Client: My target is a YaeQ family protein from Pseudomonadota: MRLSPHKPSVGAADKIRIVAFALNAHEHLEMTKGLSTDDEPDIWQKSLSGELDVWVALGLPSEKVMRQSCGKADKVIVYSYGGRTAEIWWDKINNSTTRFDNLQVINFSETDTGALAQLASRTMKLQINIQEGDVMVSVDDSVVYVTPTKWKSAA

The starting design is a 75-residue minibinder: MEEESEEEFEYEAEKGNAKVTVYRVRRDDDDDDGDDSTTTTFEIEFDDEEAEDNPEDFRDLLIALAQIMAEALRQ

Structure prediction before any mutation:
């Protein structure tokens, strides 16, 4: 069954999730169901003792959620996206994040996420190349380059 | 000139409708080229026909892909 363009950002969100996973890939990294509970990120890495080494969130979390995440994990990475909506979010919240020494905020541009979304409807085989934080995603003749932008670095 | 020992390490794993192959290529540089730049490639194959009809199944597919990607790095 084929529906017309009906879920414009679903493919993009899924592609962003896999890209974020690949950028942080580690033998102990895990992807969650992504139900957005306050206690569970989209991606995390746990130590052998069960402590949270890495917490990765996708989207535009509140200051409260970021504060809680930074208190729970050694390293927190937020991958924001959504174009103007993400910019507005960042304008509102960035000043409150300066105290979090273990937080990174990295943005995927609307151009890059839009290009990723268009790949989803035509792919049975996806290739993700990562070199020094730069990402190339390709399917058949199509290539998308993703260059994440740091909006906040850890201290 | 730079295929020096740039052997591609290859690992494949499958689960259900998903298959992931990981290639790691370490390029020996010309001298001073910032050391051995390493490129990691994840080649991901999945049958999205089932996932297209079931959002929950698609999410489970992504989780399986991630598990395979992590497993490949353990090798």
């Amino acid at each position: 069954m084929r529906l017309s363009p009906h879920k414009p950002s679903v493919g993009a969100a899924d592609k962003i999730r896999i890209v974020a996973f690949a950028l942080n890939a580690h033998e102990h990294l895990e992807m969650t169901k992504g139900l957005s509970t306050d206690d569970e990120p989209d991606i995390w890495q746990k130590s052998l003792s069960g402590e949270l080494d890495v917490w990765v969130a996708l989207g535009l979390p509140s200051e409260k959620v970021m504060r809680q995440s930074c208190g729970k994990a050694d390293k927190v990475i937020v991958y924001s996206y959504g174009g103007r909506t993400a910019e507005i979010w960042w304008d509102k919240i960035n000043n409150s994040t300066t105290r979090f020494d273990n937080l990174q905020v990295i943005n995927f541009s609307e151009t890059d996420t839009g290009a990723l979304a268009q790949l989803a409807s035509r792919t049975m085989k996806l290739q993700i190349n990562i070199q020094e934080g730069d990402v190339m995603v390709s399917v058949d003749d199509s290539v998308v380059y993703v260059t994440p932008t740091k909006w906040k670095s850890a201290a | 000139m730079e295929e020096e020992s740039e052997e591609e390490f290859e690992y494949e794993a499958e689960k259900g409708n998903a298959k992931v192959t990981v290639y790691r290529v370490r390029r020996d540089d010309d001298d001073d080229d910032g050391d051995d730049s390493t490129t990691t490639t994840f080649e991901i194959e999945f049958d999205d026909e089932e996932a297209e009809d079931n959002p929950e199944d698609f999410r489970d597919l992504l989780i399986a892909l991630a598990q395979i990607m992590a497993e490949a790095l353990r090798q």

Where do they meet?

Consultant: The binder's third strand pairs with the target's backbone from Met124 to Ile130, while its helix lies across target Asp14, Ile18, Phe21, Met31 and their neighbours. Every structure and outcome here is computed, not measured.

Client: Take glutamine in place of Ile44 and aspartate in place of Ile63. These binder isoleucines touch target Leu126 and Met31 to Lys33, respectively. Is this mutant predicted to outperform the starting baseline?

Consultant: No, it falls far short, with no reliable pose. Polar side chains probably suit these greasy contacts poorly, though either substitution could be responsible.

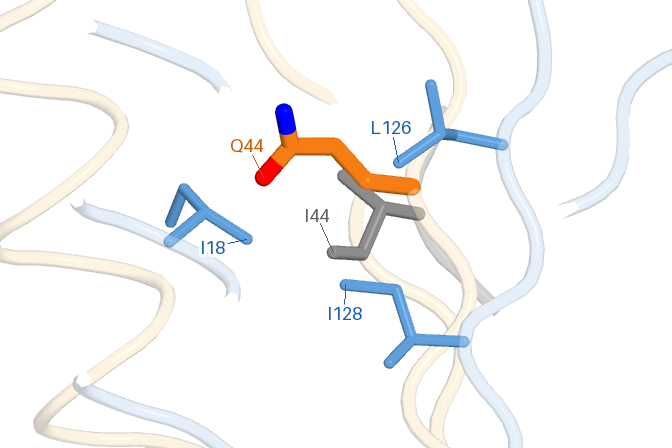
Glutamine in place of Ile44, overlaid on the earlier pose near target Ile18, Leu126 and Ile128, with the old side chain gray, the new orange and target residues blue. Throughout, dashed lines are the polar contacts of just the one model drawn; the text goes by what most predictions agree on, which may be fewer bonds.

Client: Phe42 rests on target Ala22, and Leu62 on target Asp14 and Ile18. With isoleucine in place of Phe42 and valine in place of Leu62, is predicted binding poorer?

Consultant: Yes, poorer, and its placement is uncertain. The smaller side chains may leave gaps.

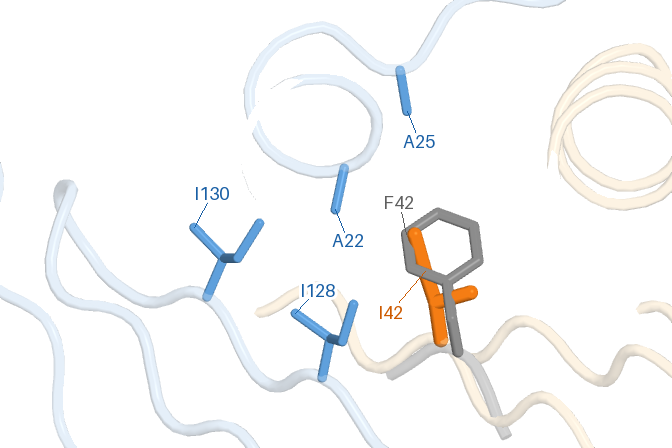
Isoleucine in place of Phe42, near target Ala22 and Ile128.

Client: Ser37 grazes target Gln131 and Glu132. Does histidine in its place undermine predicted binding?

Consultant: No, it keeps pace. Histidine hydrogen-bonds to target Glu132, perhaps gaining little over bonding with water. Serine stays.

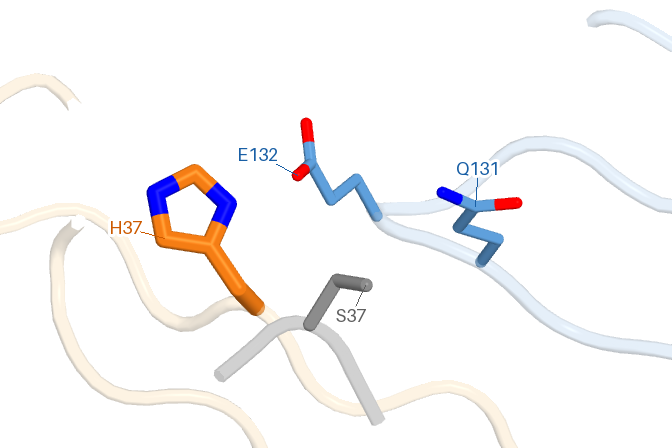
Histidine in place of Ser37, near target Gln131 and Glu132.

Client: Loop residue Asp48 brushes target Thr123, and helix residue Phe58 meets target Asp14. With glutamate in place of Asp48 and tryptophan in place of Phe58, is affinity lost?

Consultant: No, predicted affinity is preserved. Glutamate reaches target Met124 and tryptophan lies against target Val10, without net benefit. Neither is kept.

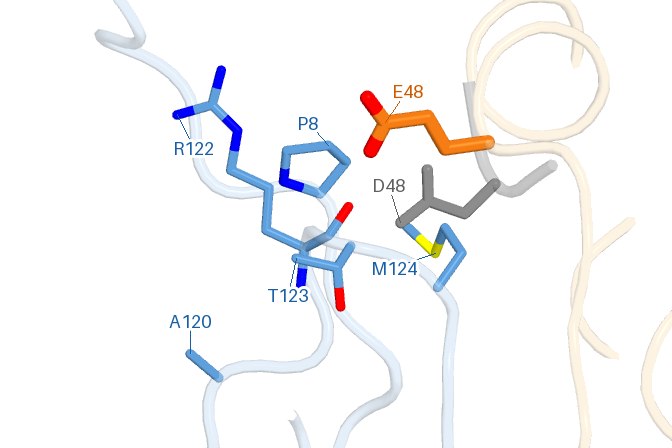
Glutamate in place of Asp48, near target Thr123 and Met124.

Client: Thr40 pairs with target Ile130, and Leu73 touches target Ala25 and His26. Does alanine in place of Thr40, with glutamine in place of Leu73, beat the baseline?

Consultant: No, it is predicted to do far worse, with no dependable pose. Alanine may weaken the strand, or glutamine may be too polar for its patch.

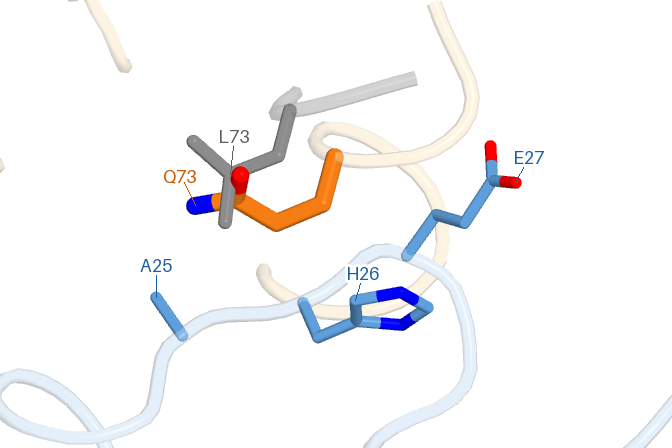
Glutamine in place of Leu73, near target Ala25 and His26.

Client: What about aspartate in place of Glu43, which skims target Leu126, and arginine in place of Phe58, beside target Asp14? Is that a poorer binder?

Consultant: No, a better one in the predictions, and it becomes the baseline. Asp43 hydrogen-bonds to target Gln127 and Arg58 forms a salt bridge with target Asp14, though binder Thr41 loses its packing against target Asn129. Either new polar pairing could explain the gain.

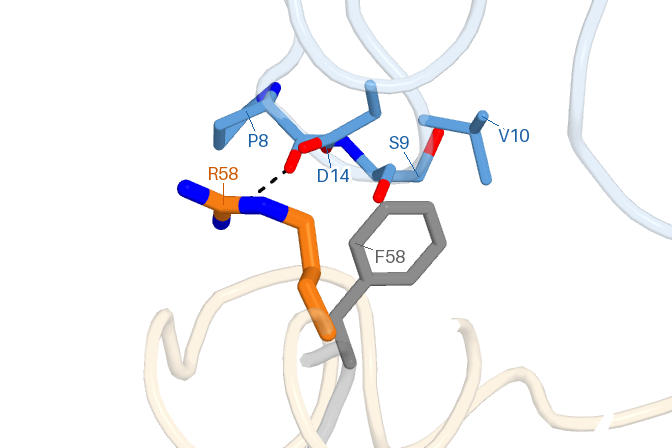
Arginine in place of Phe58, near target Val10 and Asp14.

Client: Phe42 now touches target Ala22 and Ala25. Does valine in its place, with aspartate in place of the salt-bridging Arg58, undermine the baseline?

Consultant: Yes, predicted binding suffers badly, and no convincing pose emerges. Valine may underfill the ring's space, and aspartate may repel target Asp14.

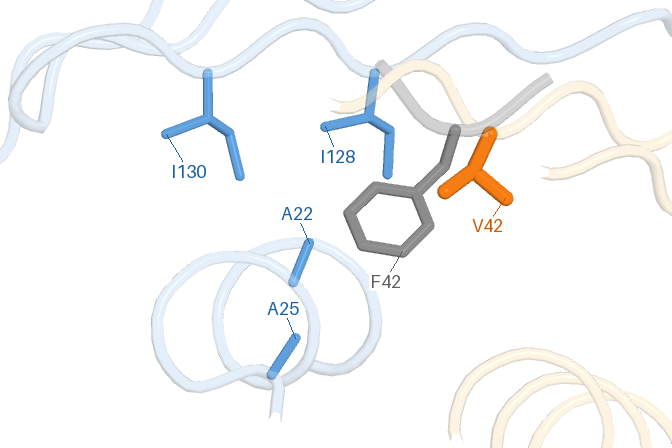
Valine in place of Phe42, near target Ala22 and Ala25.

Client: In the binder's loop, Glu49 grazes target Thr123, and Glu52 target Arg122. With arginine in place of Glu49 and aspartate in place of Glu52, does affinity drop?

Consultant: No, computed affinity holds. Neither new residue keeps a lasting target contact, which may be why. The baseline stands.

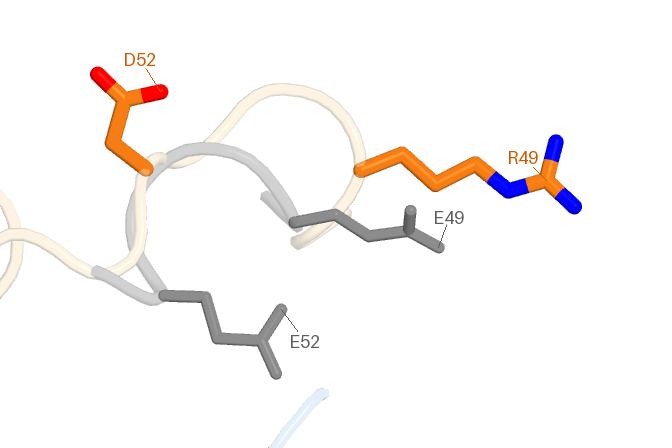
Arginine in place of Glu49 and aspartate in place of Glu52, with the old binder overlaid on the new pose.

Client: Asp43 bonds to target Gln127, and Ile44 pairs with target Leu126. Does tyrosine in place of Asp43, with glutamate in place of Ile44, outperform the baseline?

Consultant: No, it is predicted to be far weaker and cannot be placed reliably. Both mutants with a polar residue at 44 fare badly, suggesting a hydrophobic requirement, though neither isolates it.

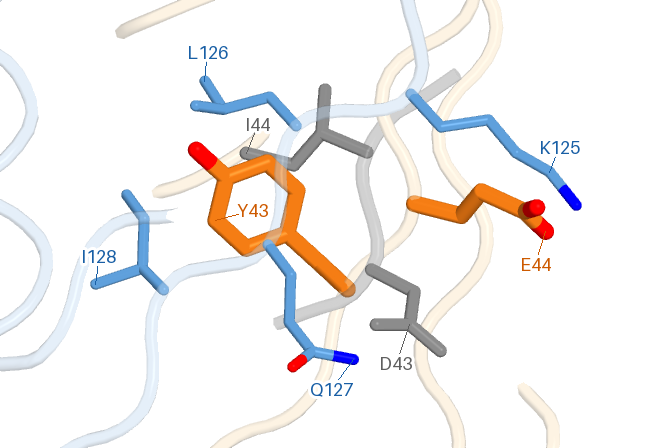
Tyrosine in place of Asp43 and glutamate in place of Ile44, overlaid on the earlier pose near target Lys125 to Ile128.

Client: Arg74 now only brushes target Glu27. Does alanine in its place make a poorer binder?

Consultant: No, an equivalent one, as modelled. Alanine rests against Glu27, while binder Phe46 and Arg58 pick up target Thr123 and Val10, respectively. The charge seems dispensable, but arginine stays.

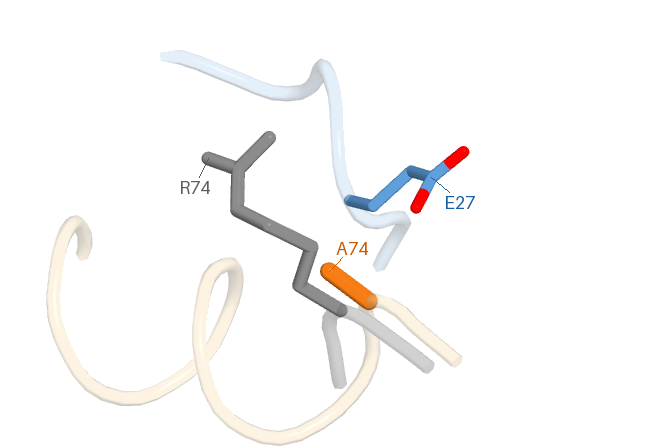
Alanine in place of Arg74, near target Glu27.

Client: Consider leucine in place of Tyr23, which has no lasting target contact from the second strand, and histidine in place of Arg58, the partner of target Asp14. Do they undermine binding?

Consultant: No, predicted binding keeps pace, and neither is adopted. Leucine likewise makes no steady contact, and histidine hardly reaches Asp14, so the salt bridge appears inessential.

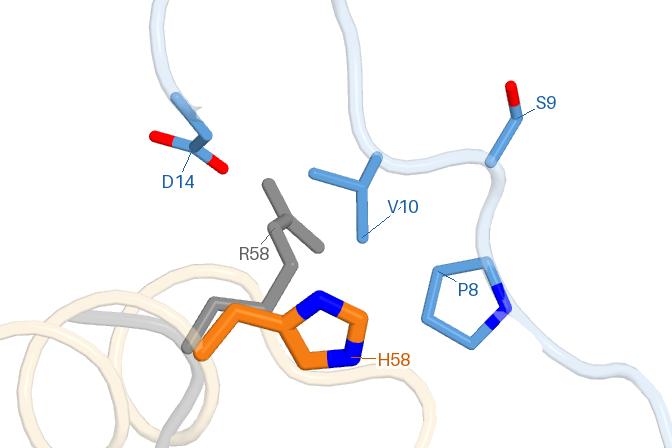
Histidine in place of Arg58, near target Val10 and Asp14.

Client: Phe46 shares a backbone hydrogen bond with target Met124. Does leucine in its place cost affinity?

Consultant: No, predicted affinity rises, and this becomes the baseline. Leucine keeps that bond and also nestles against Met124. Binder Ile44 gains target Ile128, while binder Leu62 and Leu65 take over from Met69 against target Ile18. Leucine's shape may let strand and helix settle more snugly.

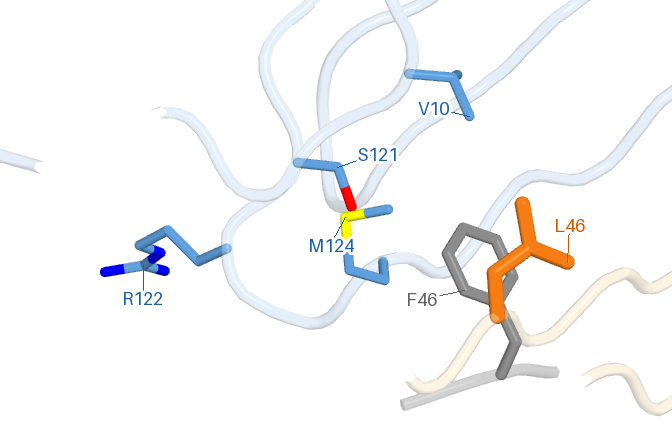
Leucine in place of Phe46, near target Val10 and Met124.

Client: Ile44 now touches target Leu126 and Ile128. Does leucine in its place beat the baseline?

Consultant: No, it is predicted to underperform. Those contacts persist and binder Ile63 gains target Thr32, so contacts don't explain it. Isoleucine's branching next to the backbone may suit the strand better.

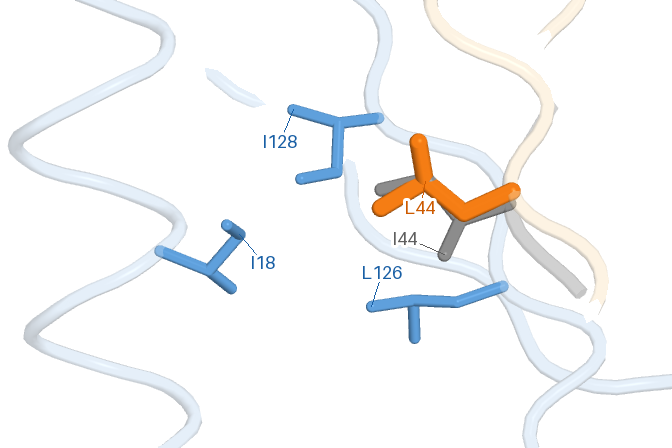
Leucine in place of Ile44, near target Leu126 and Ile128.

Client: Arg59 lies against target Lys33 and hydrogen-bonds to its backbone. Is binding poorer with glutamine in its place?

Consultant: No, it is predicted to be equivalent. Glutamine makes both interactions, which apparently need no charge, and binder Ile63 again gains target Thr32. Arginine stays.

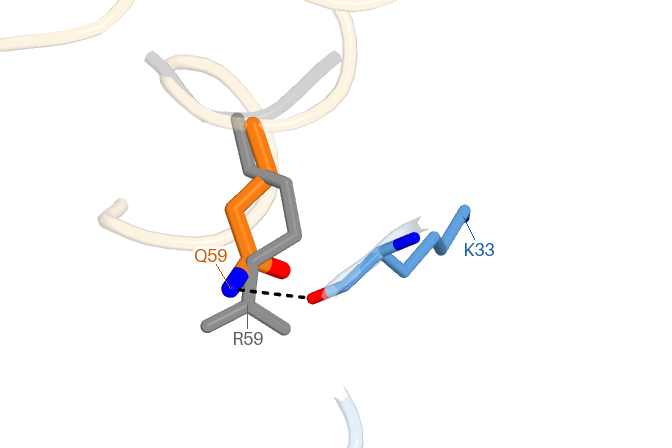
Glutamine in place of Arg59, near target Lys33.

Client: Does methionine in place of Leu46, against target Met124, undermine the baseline?

Consultant: Yes, modelled binding weakens. The Met124 contacts remain, binder Ile44 loses target Ile128, and binder Phe42 and Ile63 gain target Ala25 and Thr32. That exchange gives no clear explanation, though flexible methionine may cost more to hold still.

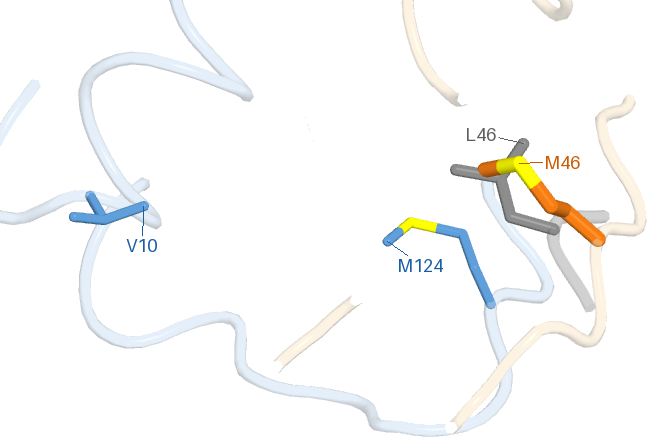
Methionine in place of Leu46, near target Val10 and Met124.

Client: Thr40 pairs with target Ile130, and Ala70 touches target Glu27. With leucine in place of Thr40 and glutamate in place of Ala70, is affinity lost?

Consultant: Yes, the predicted loss is large, with no trustworthy pose. Glutamate may crowd and repel Glu27, but losing the strand-favoring threonine could also matter.

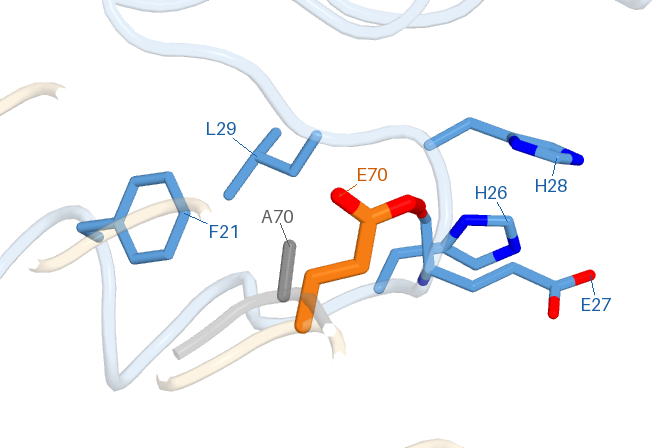
Glutamate in place of Ala70, near target Phe21 and Glu27.

Client: Ala66 sits on target Phe21 and Met31, and Leu73 on target Ala25 and His26. Does glycine in place of Ala66, with alanine in place of Leu73, outperform the baseline?

Consultant: Yes, it is predicted to, and both are kept. Glycine only skims target Phe21, Leu29 and Met31, while alanine retains leucine's partners. Binder Phe42 replaces Ile44 against target Ile128, binder Ile63 gains target Thr32, and binder Arg74 loses a hydrogen bond to target Glu27's backbone. Less bulk may seat the helix better, but neither substitution can be credited alone.

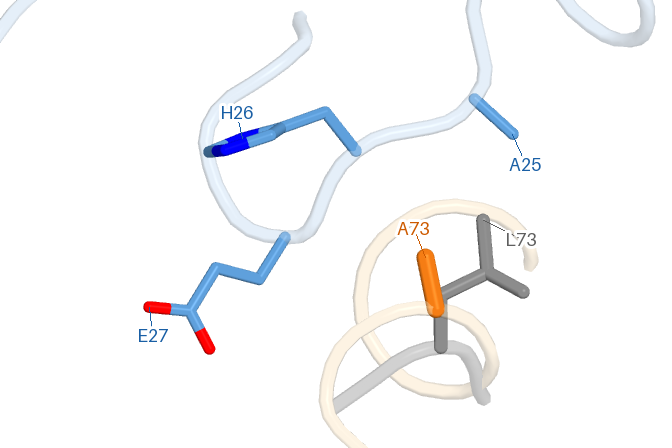
Alanine in place of Leu73, near target Ala25 and His26.

Client: Which design comes out best?

Consultant: That one, carrying Asp43, Leu46, Arg58, Gly66 and Ala73. It is predicted to bind far better than the start, with a confidently modelled interface: MEEESEEEFEYEAEKGNAKVTVYRVRRDDDDDDGDDSTTTTFDIELDDEEAEDNPEDRRDLLIALGQIMAEAARQ

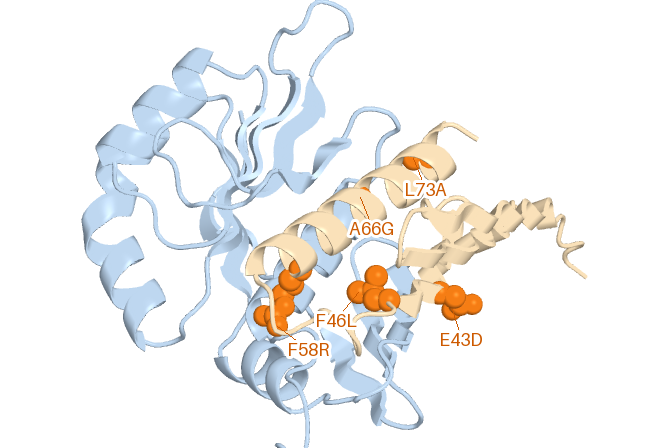
The final complex, with the target pale blue, the binder pale orange and side chains that differ from the start as orange spheres.

Client: So what does this target want from a binder?

Consultant: The predictions favor a strand whose positions 40, 42, 44 and 46 pair with target Ile130, Ile128, Leu126 and Met124. Hydrophobic shape matters: isoleucine beats leucine at 44, and leucine beats phenylalanine and methionine at 46. Paired substitutions suggest, less firmly, keeping Thr40, Phe42 and Asp43.

On the binder's helix, they favor hydrophobic Leu62, Ile63, Leu65 and Met69 over target Ile18, Phe21 and Met31, with small residues at 66, 70 and 73. Binder positions 58, 59 and 74 are more tolerant, and Arg58's salt bridge is not among the final contacts.

Avoid polar residues at binder positions 44 and 63, smaller ones at 42, and acids facing target Asp14 or Glu27, bearing in mind that these warnings all come from double mutants.